# Reading the interface of a minibinder against a Chloroflexota cupin

The target is a cupin from Chloroflexota: MIQKVEHGTIFPREDGKIIDEHFGVLNTKKDDFSLAHMFAPPAWREPAQIAEFDEVVIGVKGVLAVEADGQRIEVAAGESCLVGRGTRVIYSNASQDDQCEYWSLCMPAFRPERTKMEG

The starting design is a 94-residue minibinder: PVEKQKRLFEEVKEEFPNVYDIQFIEYKNAKGKTVYGVAVVADITVEKAKQLLGAKAADKHMVPQPDFIYVGLVFKTLEEVQEFIKKLRKVLSQ

A model of the two together, with the target as the first chain:
């Protein structure tokens, strides 16, 4: 079985971030993984979170900042970063002027109950 | 309930061929409050998307793509969603 998705279940956020979930609980109702196309607006910064899933972020355009364990990593186009479950992480757009575009793969799938947000 | 707004969004998709998809979801935000997410996938100009979103939100809540634009908003009430549908129809009719 093969399946192509051009856009999936789109989940807009109050902060202006747009999440386009191609595979996962929202679109395919699968729990083993989720894959979402992410669009973060300029100056976007998420509260710290700790998740019960591993997350791989893959840069597409602009620059995503990932802060954890006293470190800050920038993920540009073609680069990737693994955030292991249980890590206290802060995601942000490194740019004050440009949108940031990336993919997020979560294993197991993203669910709200698998994330503790501090803010 | 949300069935009226769902039907109105379906009518927009049927009436305007440059609207490729509209998604409407009810969910609980991080504070536990019920909110309404609306996503529009349409072949419209950035200027029309800005008109739809208002001046303060022009650089947020839209994603230009080569052949279409995503527009995404979250509303606190169904009354706000109803007003958005009216604005959407106005922008699409220009």
């Amino acid at each position: 079985m093969i399946q192509k998705v051009e856009h999936g279940t789109i989940f807009p956020r109050e902060d202006g971030k747009i999440i386009d979930e191609h595979f996962g609980v929202l679109n395919t109702k699968k729990d083993d993984f989720s894959l979402a196309h992410m669009f973060a607006p300029p100056a976007w910064r998420e509260p710290a979170q700790i998740a019960e899933f591993d997350e791989v972020v893959i840069g597409v355009k602009g620059v995503l900042a990932v802060e954890a364990d006293g470190q800050r990593i920038e993920v540009a186009a073609g680069e990737s970063c693994l955030v292991g479950r249980g890590t206290r992480v802060i995601y942000s757009n490194a740019s004050q002027d440009d949108q940031c575009e990336y993919w997020s793969l979560c294993m197991p799938a993203f669910r709200p109950e698998r994330t503790k947000m501090e803010g | 309930p949300v069935e009226k707004q769902k039907r109105l969004f379906e009518e927009v998709k049927e009436e305007f061929p440059n609207v490729y998809d509209i998604q409407f979801i009810e969910y609980k935000n991080a504070k536990g409050k019920t909110v309404y997410g609306v996503a529009v996938v349409a072949d419209i100009t950035v200027e029309k998307a800005k008109q739809l979103l208002g001046a303060k939100a022009a650089d947020k809540h839209m994603v230009p793509q080569p052949d279409f634009i995503y527009v995404g908003l979250v509303f606190k009430t169904l009354e706000e969603v109803q007003e958005f549908i009216k604005k959407l129809r106005k922008v699409l009719s220009q």

The site consists mostly of target strands and their adjoining loops, covering H7 to E14, I18, D20, F39 to P41, and Q99 and E101. The binder faces it mainly with its own four strands. All structures and outcomes here come from computational prediction, and nothing has been measured.

Each mutant is compared with the parent, meaning the best design up to that point. Substitutions are always in the binder.

## 1. V74→R

With V74→R, predicted binding suffers badly. The valine, on strand 4, rests against target P12, R13 and E14, whereas the mutant has no reliable placement on the target. Arginine could in principle pair with target E14, but it is probably too long for this spot and may be repelled by target R13.

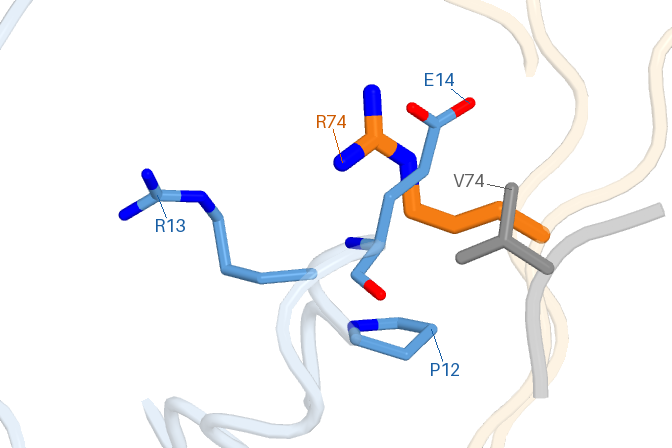
V74→R beside target P12, R13 and E14, with the old side chain in gray, the new one in orange and target residues in blue. Throughout, dashed lines are the polar contacts of just the one model drawn; a bond that most other predictions lack is treated as absent in the text.

## 2. V63→I

Adding V63→I to the binder is predicted to make binding much weaker. On strand 3, the valine contacts target F39 and Q99. Isoleucine is only one carbon larger, yet the modelled complex becomes uncertain, leaving no trustworthy contacts to explain the drop.

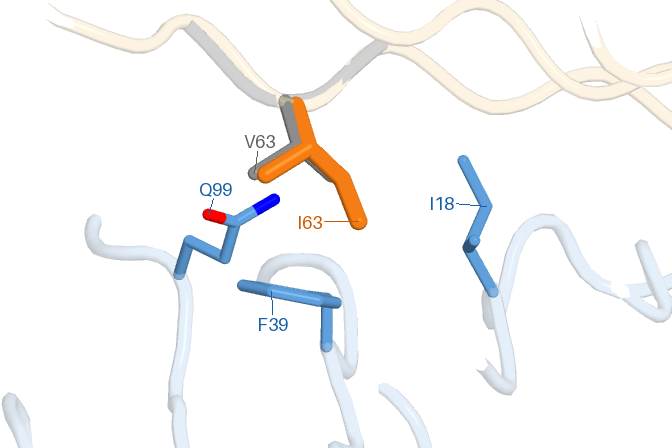
V63→I laid onto the parent's pose, with target I18, F39 and Q99.

## 3. A39→M

Should the binder carry A39→M, its predicted affinity falls. The strand 2 alanine touches target I10, and methionine extends that reach to P12 and I18. The extra contact doesn't pay off, perhaps because a long, flexible side chain is awkward to fit where the proteins already sit close.

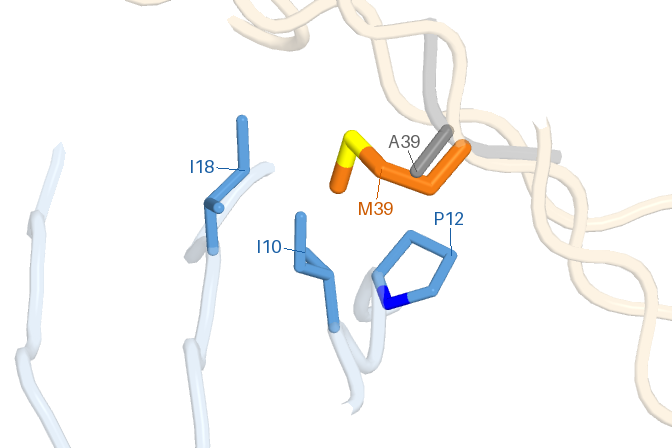
A39→M with target I10, P12 and I18.

## 4. V41→T

Following V41→T, the modelled complex shows severely impaired binding. The valine on strand 2 lies against target H7, and with threonine no dependable arrangement emerges. The two side chains have nearly the same shape, so the likely problem is a hydroxyl placed where a methyl made nonpolar contact.

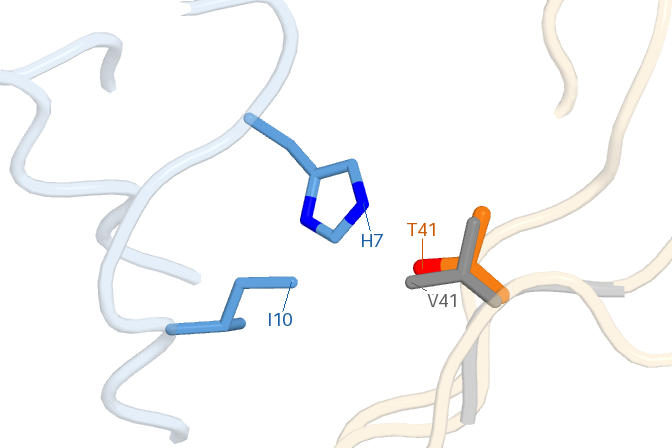
V41→T laid onto the parent's pose, with target H7 and I10.

## 5. D21→K

If you make D21→K, predicted binding goes up. This strand 1 position trades contact with target H7 for a hydrogen bond to the backbone of target G8, which binder Q23 stops bonding to. Binder A39 also gains target P12, and binder K60 reaches target D15 and G16. The benefit may come from this wider adjustment as much as from lysine itself. This mutant becomes the parent.

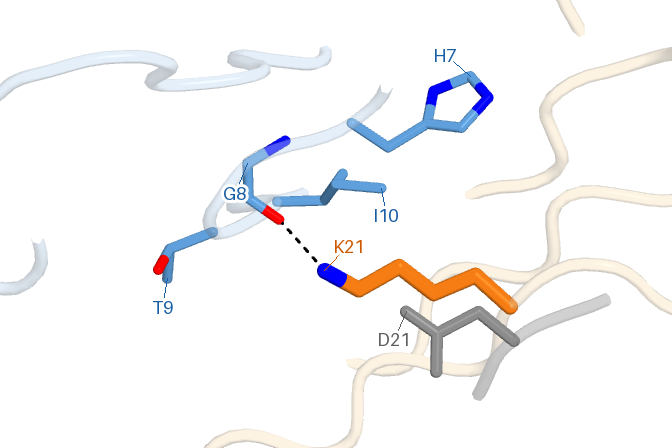
D21→K with target H7, G8, T9 and I10.

## 6. Q23→F

As for Q23→F, computed binding suffers. The strand 1 glutamine lies along target T9 and I10 and hydrogen-bonds to the I10 backbone. Phenylalanine keeps only nonpolar contact with I10, and binder K21 loses its bond to target G8. A ring apparently cannot make up for these polar links.

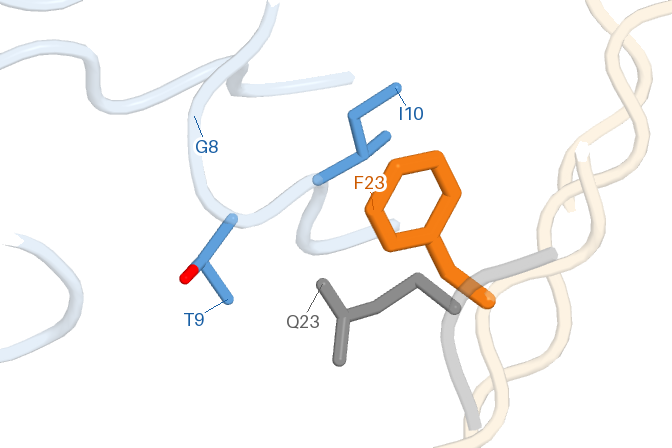
Q23→F with target G8, T9 and I10.

## 7. V74→A

Adding V74→A should leave predicted binding about the same. Alanine lets go of target P12 and R13 but keeps E14, which binder V35 now also touches. The valine's additional contacts therefore seem dispensable. With no clear gain, the parent keeps V74.

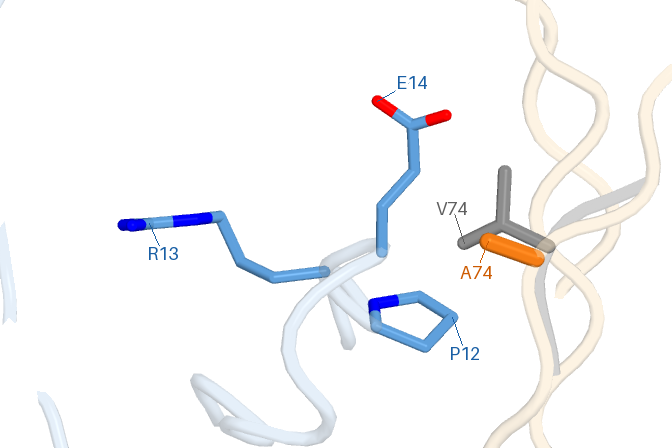
V74→A with target P12, R13 and E14.

## 8. G72→V

Should the binder carry G72→V, its computed affinity holds roughly steady. Glycine on strand 4 only grazes target P12 and I18, while valine meets both and adds I10. Elsewhere some contacts form and others go, including binder A39 with target P12 and binder K60 with target D15 and G16. The changes may cancel, and the substitution is not kept.

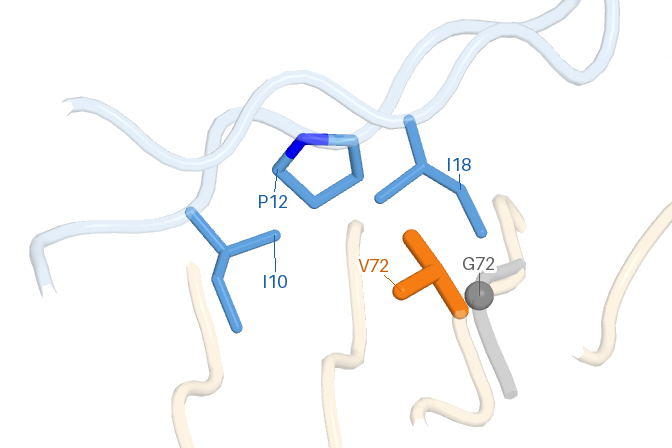
G72→V with target I10, P12 and I18.

## 9. G72→A

Following G72→A, the complex shows essentially unchanged binding in the prediction. The new methyl reaches target P12 and I18, but binder A39 and K60 lose the same contacts as with valine. There seems to be room for a small side chain without any reward for adding one, so G72 stays.

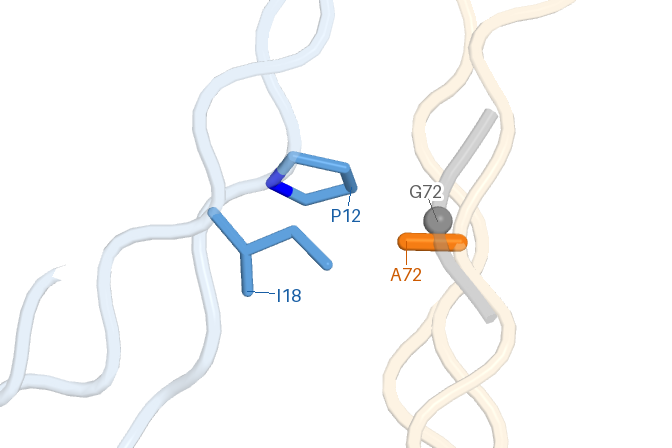
G72→A with target P12 and I18.

## 10. V74→F

If you make V74→F, predicted binding goes down sharply. The ring still contacts target P12, R13 and E14, but hydrogen bonds vanish between binder Y27 and the target P12 backbone, and between binder N29 and target E14. Its bulk plausibly pushes this target segment away from those partners.

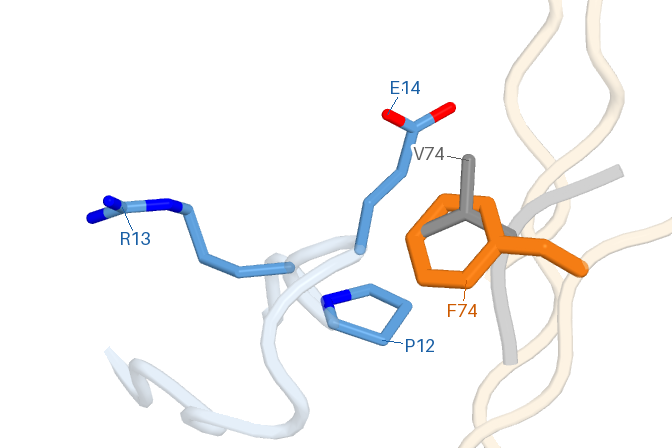
V74→F with target P12, R13 and E14.

## 11. Q23→V

In the case of Q23→V, modelled binding suffers. Valine still touches target I10 but gives up T9 and the bond to the I10 backbone. Binder M62 also loses its backbone hydrogen bond to target Q99. With both a large and a small hydrophobe falling short, glutamine's amide looks like the useful feature.

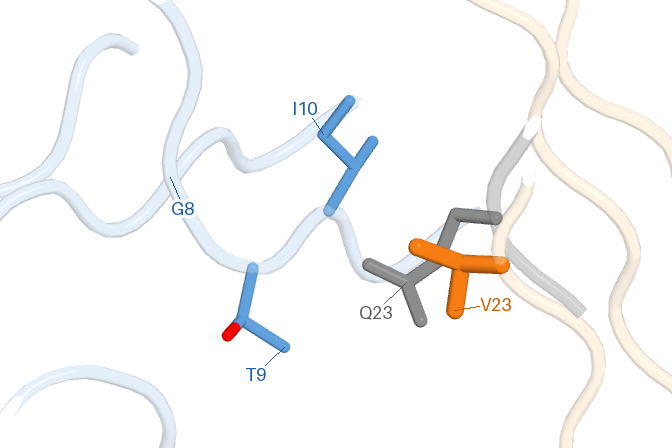
Q23→V with target G8, T9 and I10.

## 12. Y27→F

Adding Y27→F is expected to make binding weaker. The strand 1 tyrosine hydrogen-bonds to the backbone of target P12, and without the hydroxyl the ring hardly reaches that residue. Since the side chains differ only by this group, the lost bond is the likeliest cause.

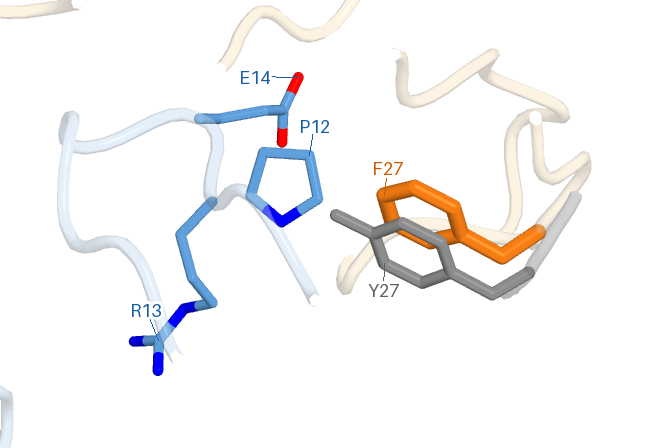
Y27→F with target P12, R13 and E14.

## 13. Q65→V

Should the binder carry Q65→V, its predicted affinity falls steeply. The strand 3 glutamine only skims target F39 and E101, yet the mutant cannot be placed with confidence. Such light contact doesn't explain the size of the loss, though a long polar side chain may suit the acidic target E101 better than a short hydrophobe.

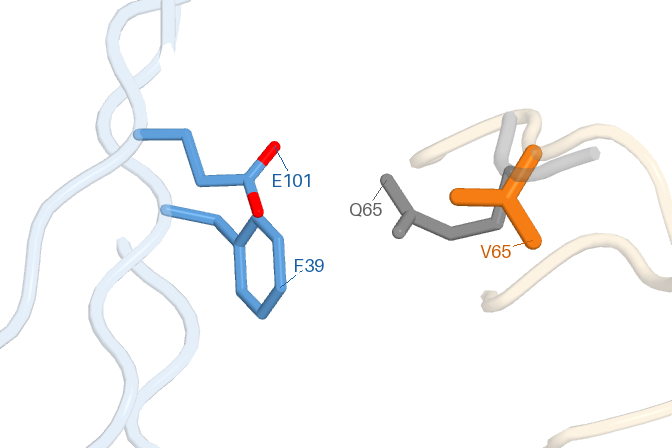
Q65→V laid onto the parent's pose, with target F39 and E101.

## 14. V74→Q

Following V74→Q, the computed complex shows impaired binding. Glutamine retains target E14 but loses P12 and R13, and binder N29 no longer hydrogen-bonds to target E14. Alanine sheds the same direct contacts harmlessly, which suggests the cost lies in a longer side chain disturbing its neighbors.

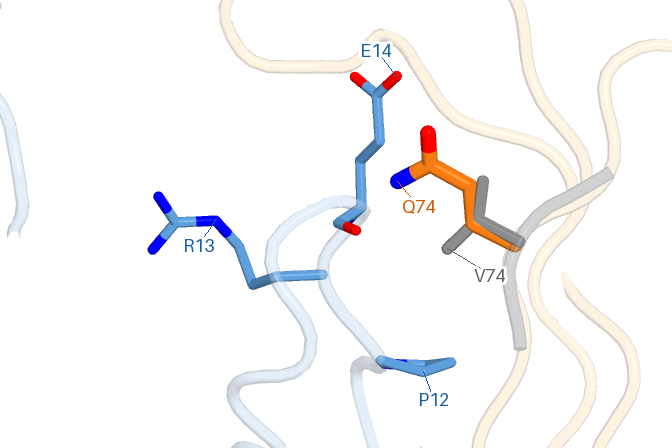
V74→Q with target P12, R13 and E14.

## 15. A39→S

If you make A39→S, predicted binding goes down heavily. The parent's alanine sits against target I10 and P12, while the serine mutant yields no convincing complex. Burying a hydroxyl against these nonpolar residues probably costs it water without supplying a new partner. Together with methionine, this points to a need for something both small and nonpolar.

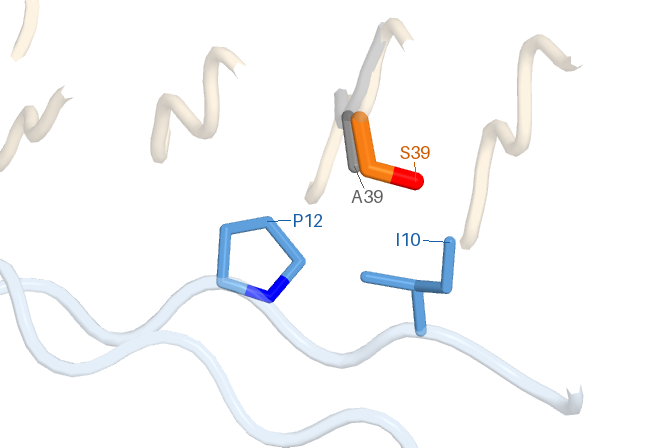
A39→S laid onto the parent's pose, with target I10 and P12.

## 16. F68→L

With F68→L, predicted binding improves. The strand 4 phenylalanine leans on target H7, which leucine scarcely reaches. Meanwhile binder K21 gains contact with target I10, and binder Y70 with target I18. Removing the ring may let these residues settle closer. This mutant becomes the parent, carrying D21→K/F68→L.

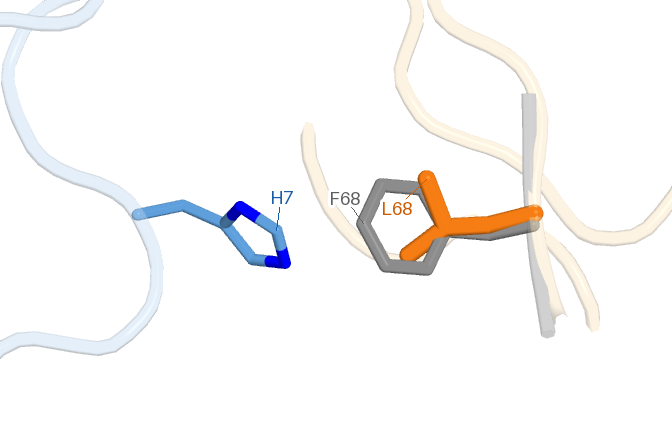
F68→L with target H7.

## 17. V63→F

Adding V63→F should make modelled binding tighter. Phenylalanine keeps the valine's contacts with target F39 and Q99 and spreads to I18, A40 and P41, a largely hydrophobic patch. Isoleucine did badly here, albeit in an earlier parent, so the flat ring's shape and reach probably matter more than added hydrophobicity alone. The substitution joins the parent.

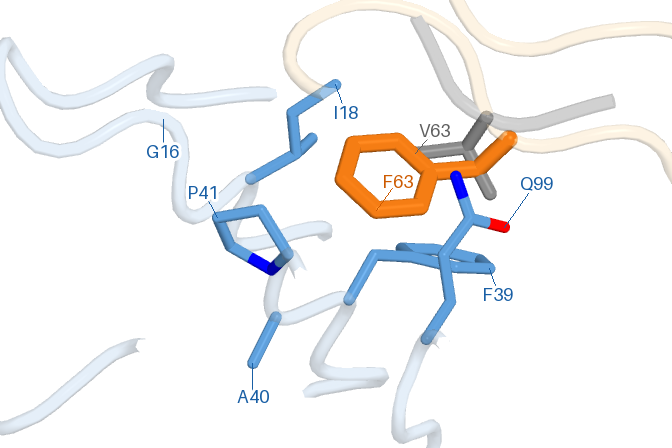
V63→F with target G16, I18, F39, A40, P41 and Q99.

## 18. K21→D

Should the binder carry K21→D, restoring the starting residue, its predicted affinity holds about steady. Lysine's links to target G8 and I10 give way to contact and a hydrogen bond with target H7. Binder Q23 regains its bond to the target G8 backbone, while binder Y70 loses its bond to target H7. The two networks look comparable, suggesting that lysine's earlier advantage depends on its surroundings. The parent keeps K21.

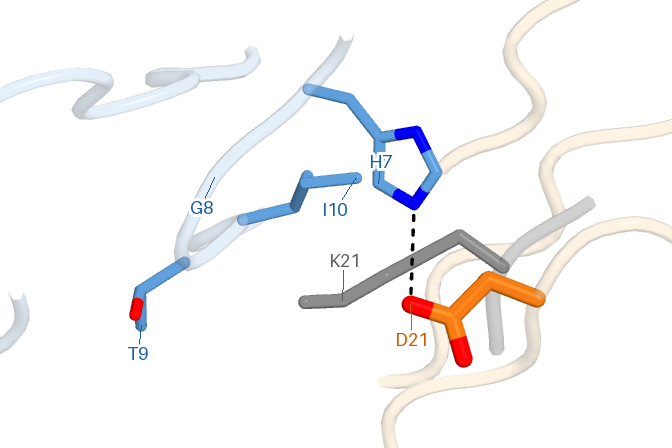
K21→D with target H7, G8, T9 and I10.

## The final design and what this target wants

The best design carries D21→K/V63→F/F68→L. Its modelled interface is confident, and it is predicted to bind far better than the starting design.

Its sequence is: PVEKQKRLFEEVKEEFPNVYKIQFIEYKNAKGKTVYGVAVVADITVEKAKQLLGAKAADKHMFPQPDLIYVGLVFKTLEEVQEFIKKLRKVLSQ

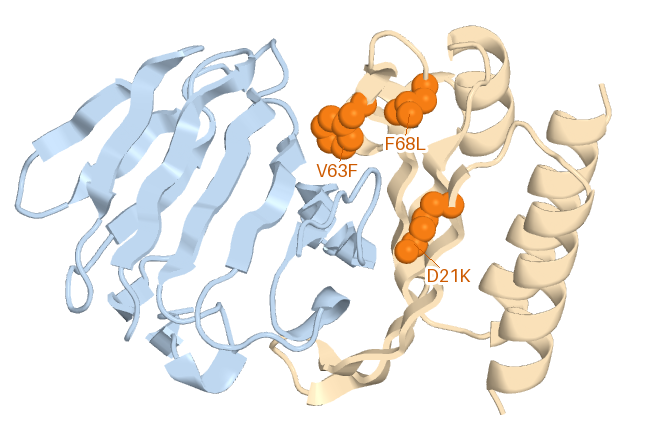
The whole final complex, with the target in pale blue, the binder in pale orange and side chains that differ from the start as orange spheres.

Along target G8 to E14, the predictions favor side chains that hydrogen-bond to the backbone, especially binder Q23 to target I10 and binder Y27 to target P12. Nonpolar replacements lose ground at both. Binder Q65 is also worth keeping polar, and in the final model it bonds to target E101. Binder N29 bonds to target E14 and binder Y70 to target H7 and D20, although no mutant tests either directly.

Against the target's hydrophobic surface, the predictions favor a matching shape. Binder position 63 does best with phenylalanine across target I18, F39 and P41, while position 68, near target H7, prefers leucine to phenylalanine. Binder A39 is best left small and nonpolar, and V41 nonpolar. There is more freedom at binder position 72 (glycine, alanine or valine), at 74 (valine or alanine) and, in the final background, at 21 (lysine or aspartate).

On the binder, the predictions argue against hydroxyls at 39 and 41, methionine at 39, isoleucine at 63, and long or bulky side chains at 74. They favor added bulk only where it fits the surface and leaves the surrounding hydrogen bonds intact.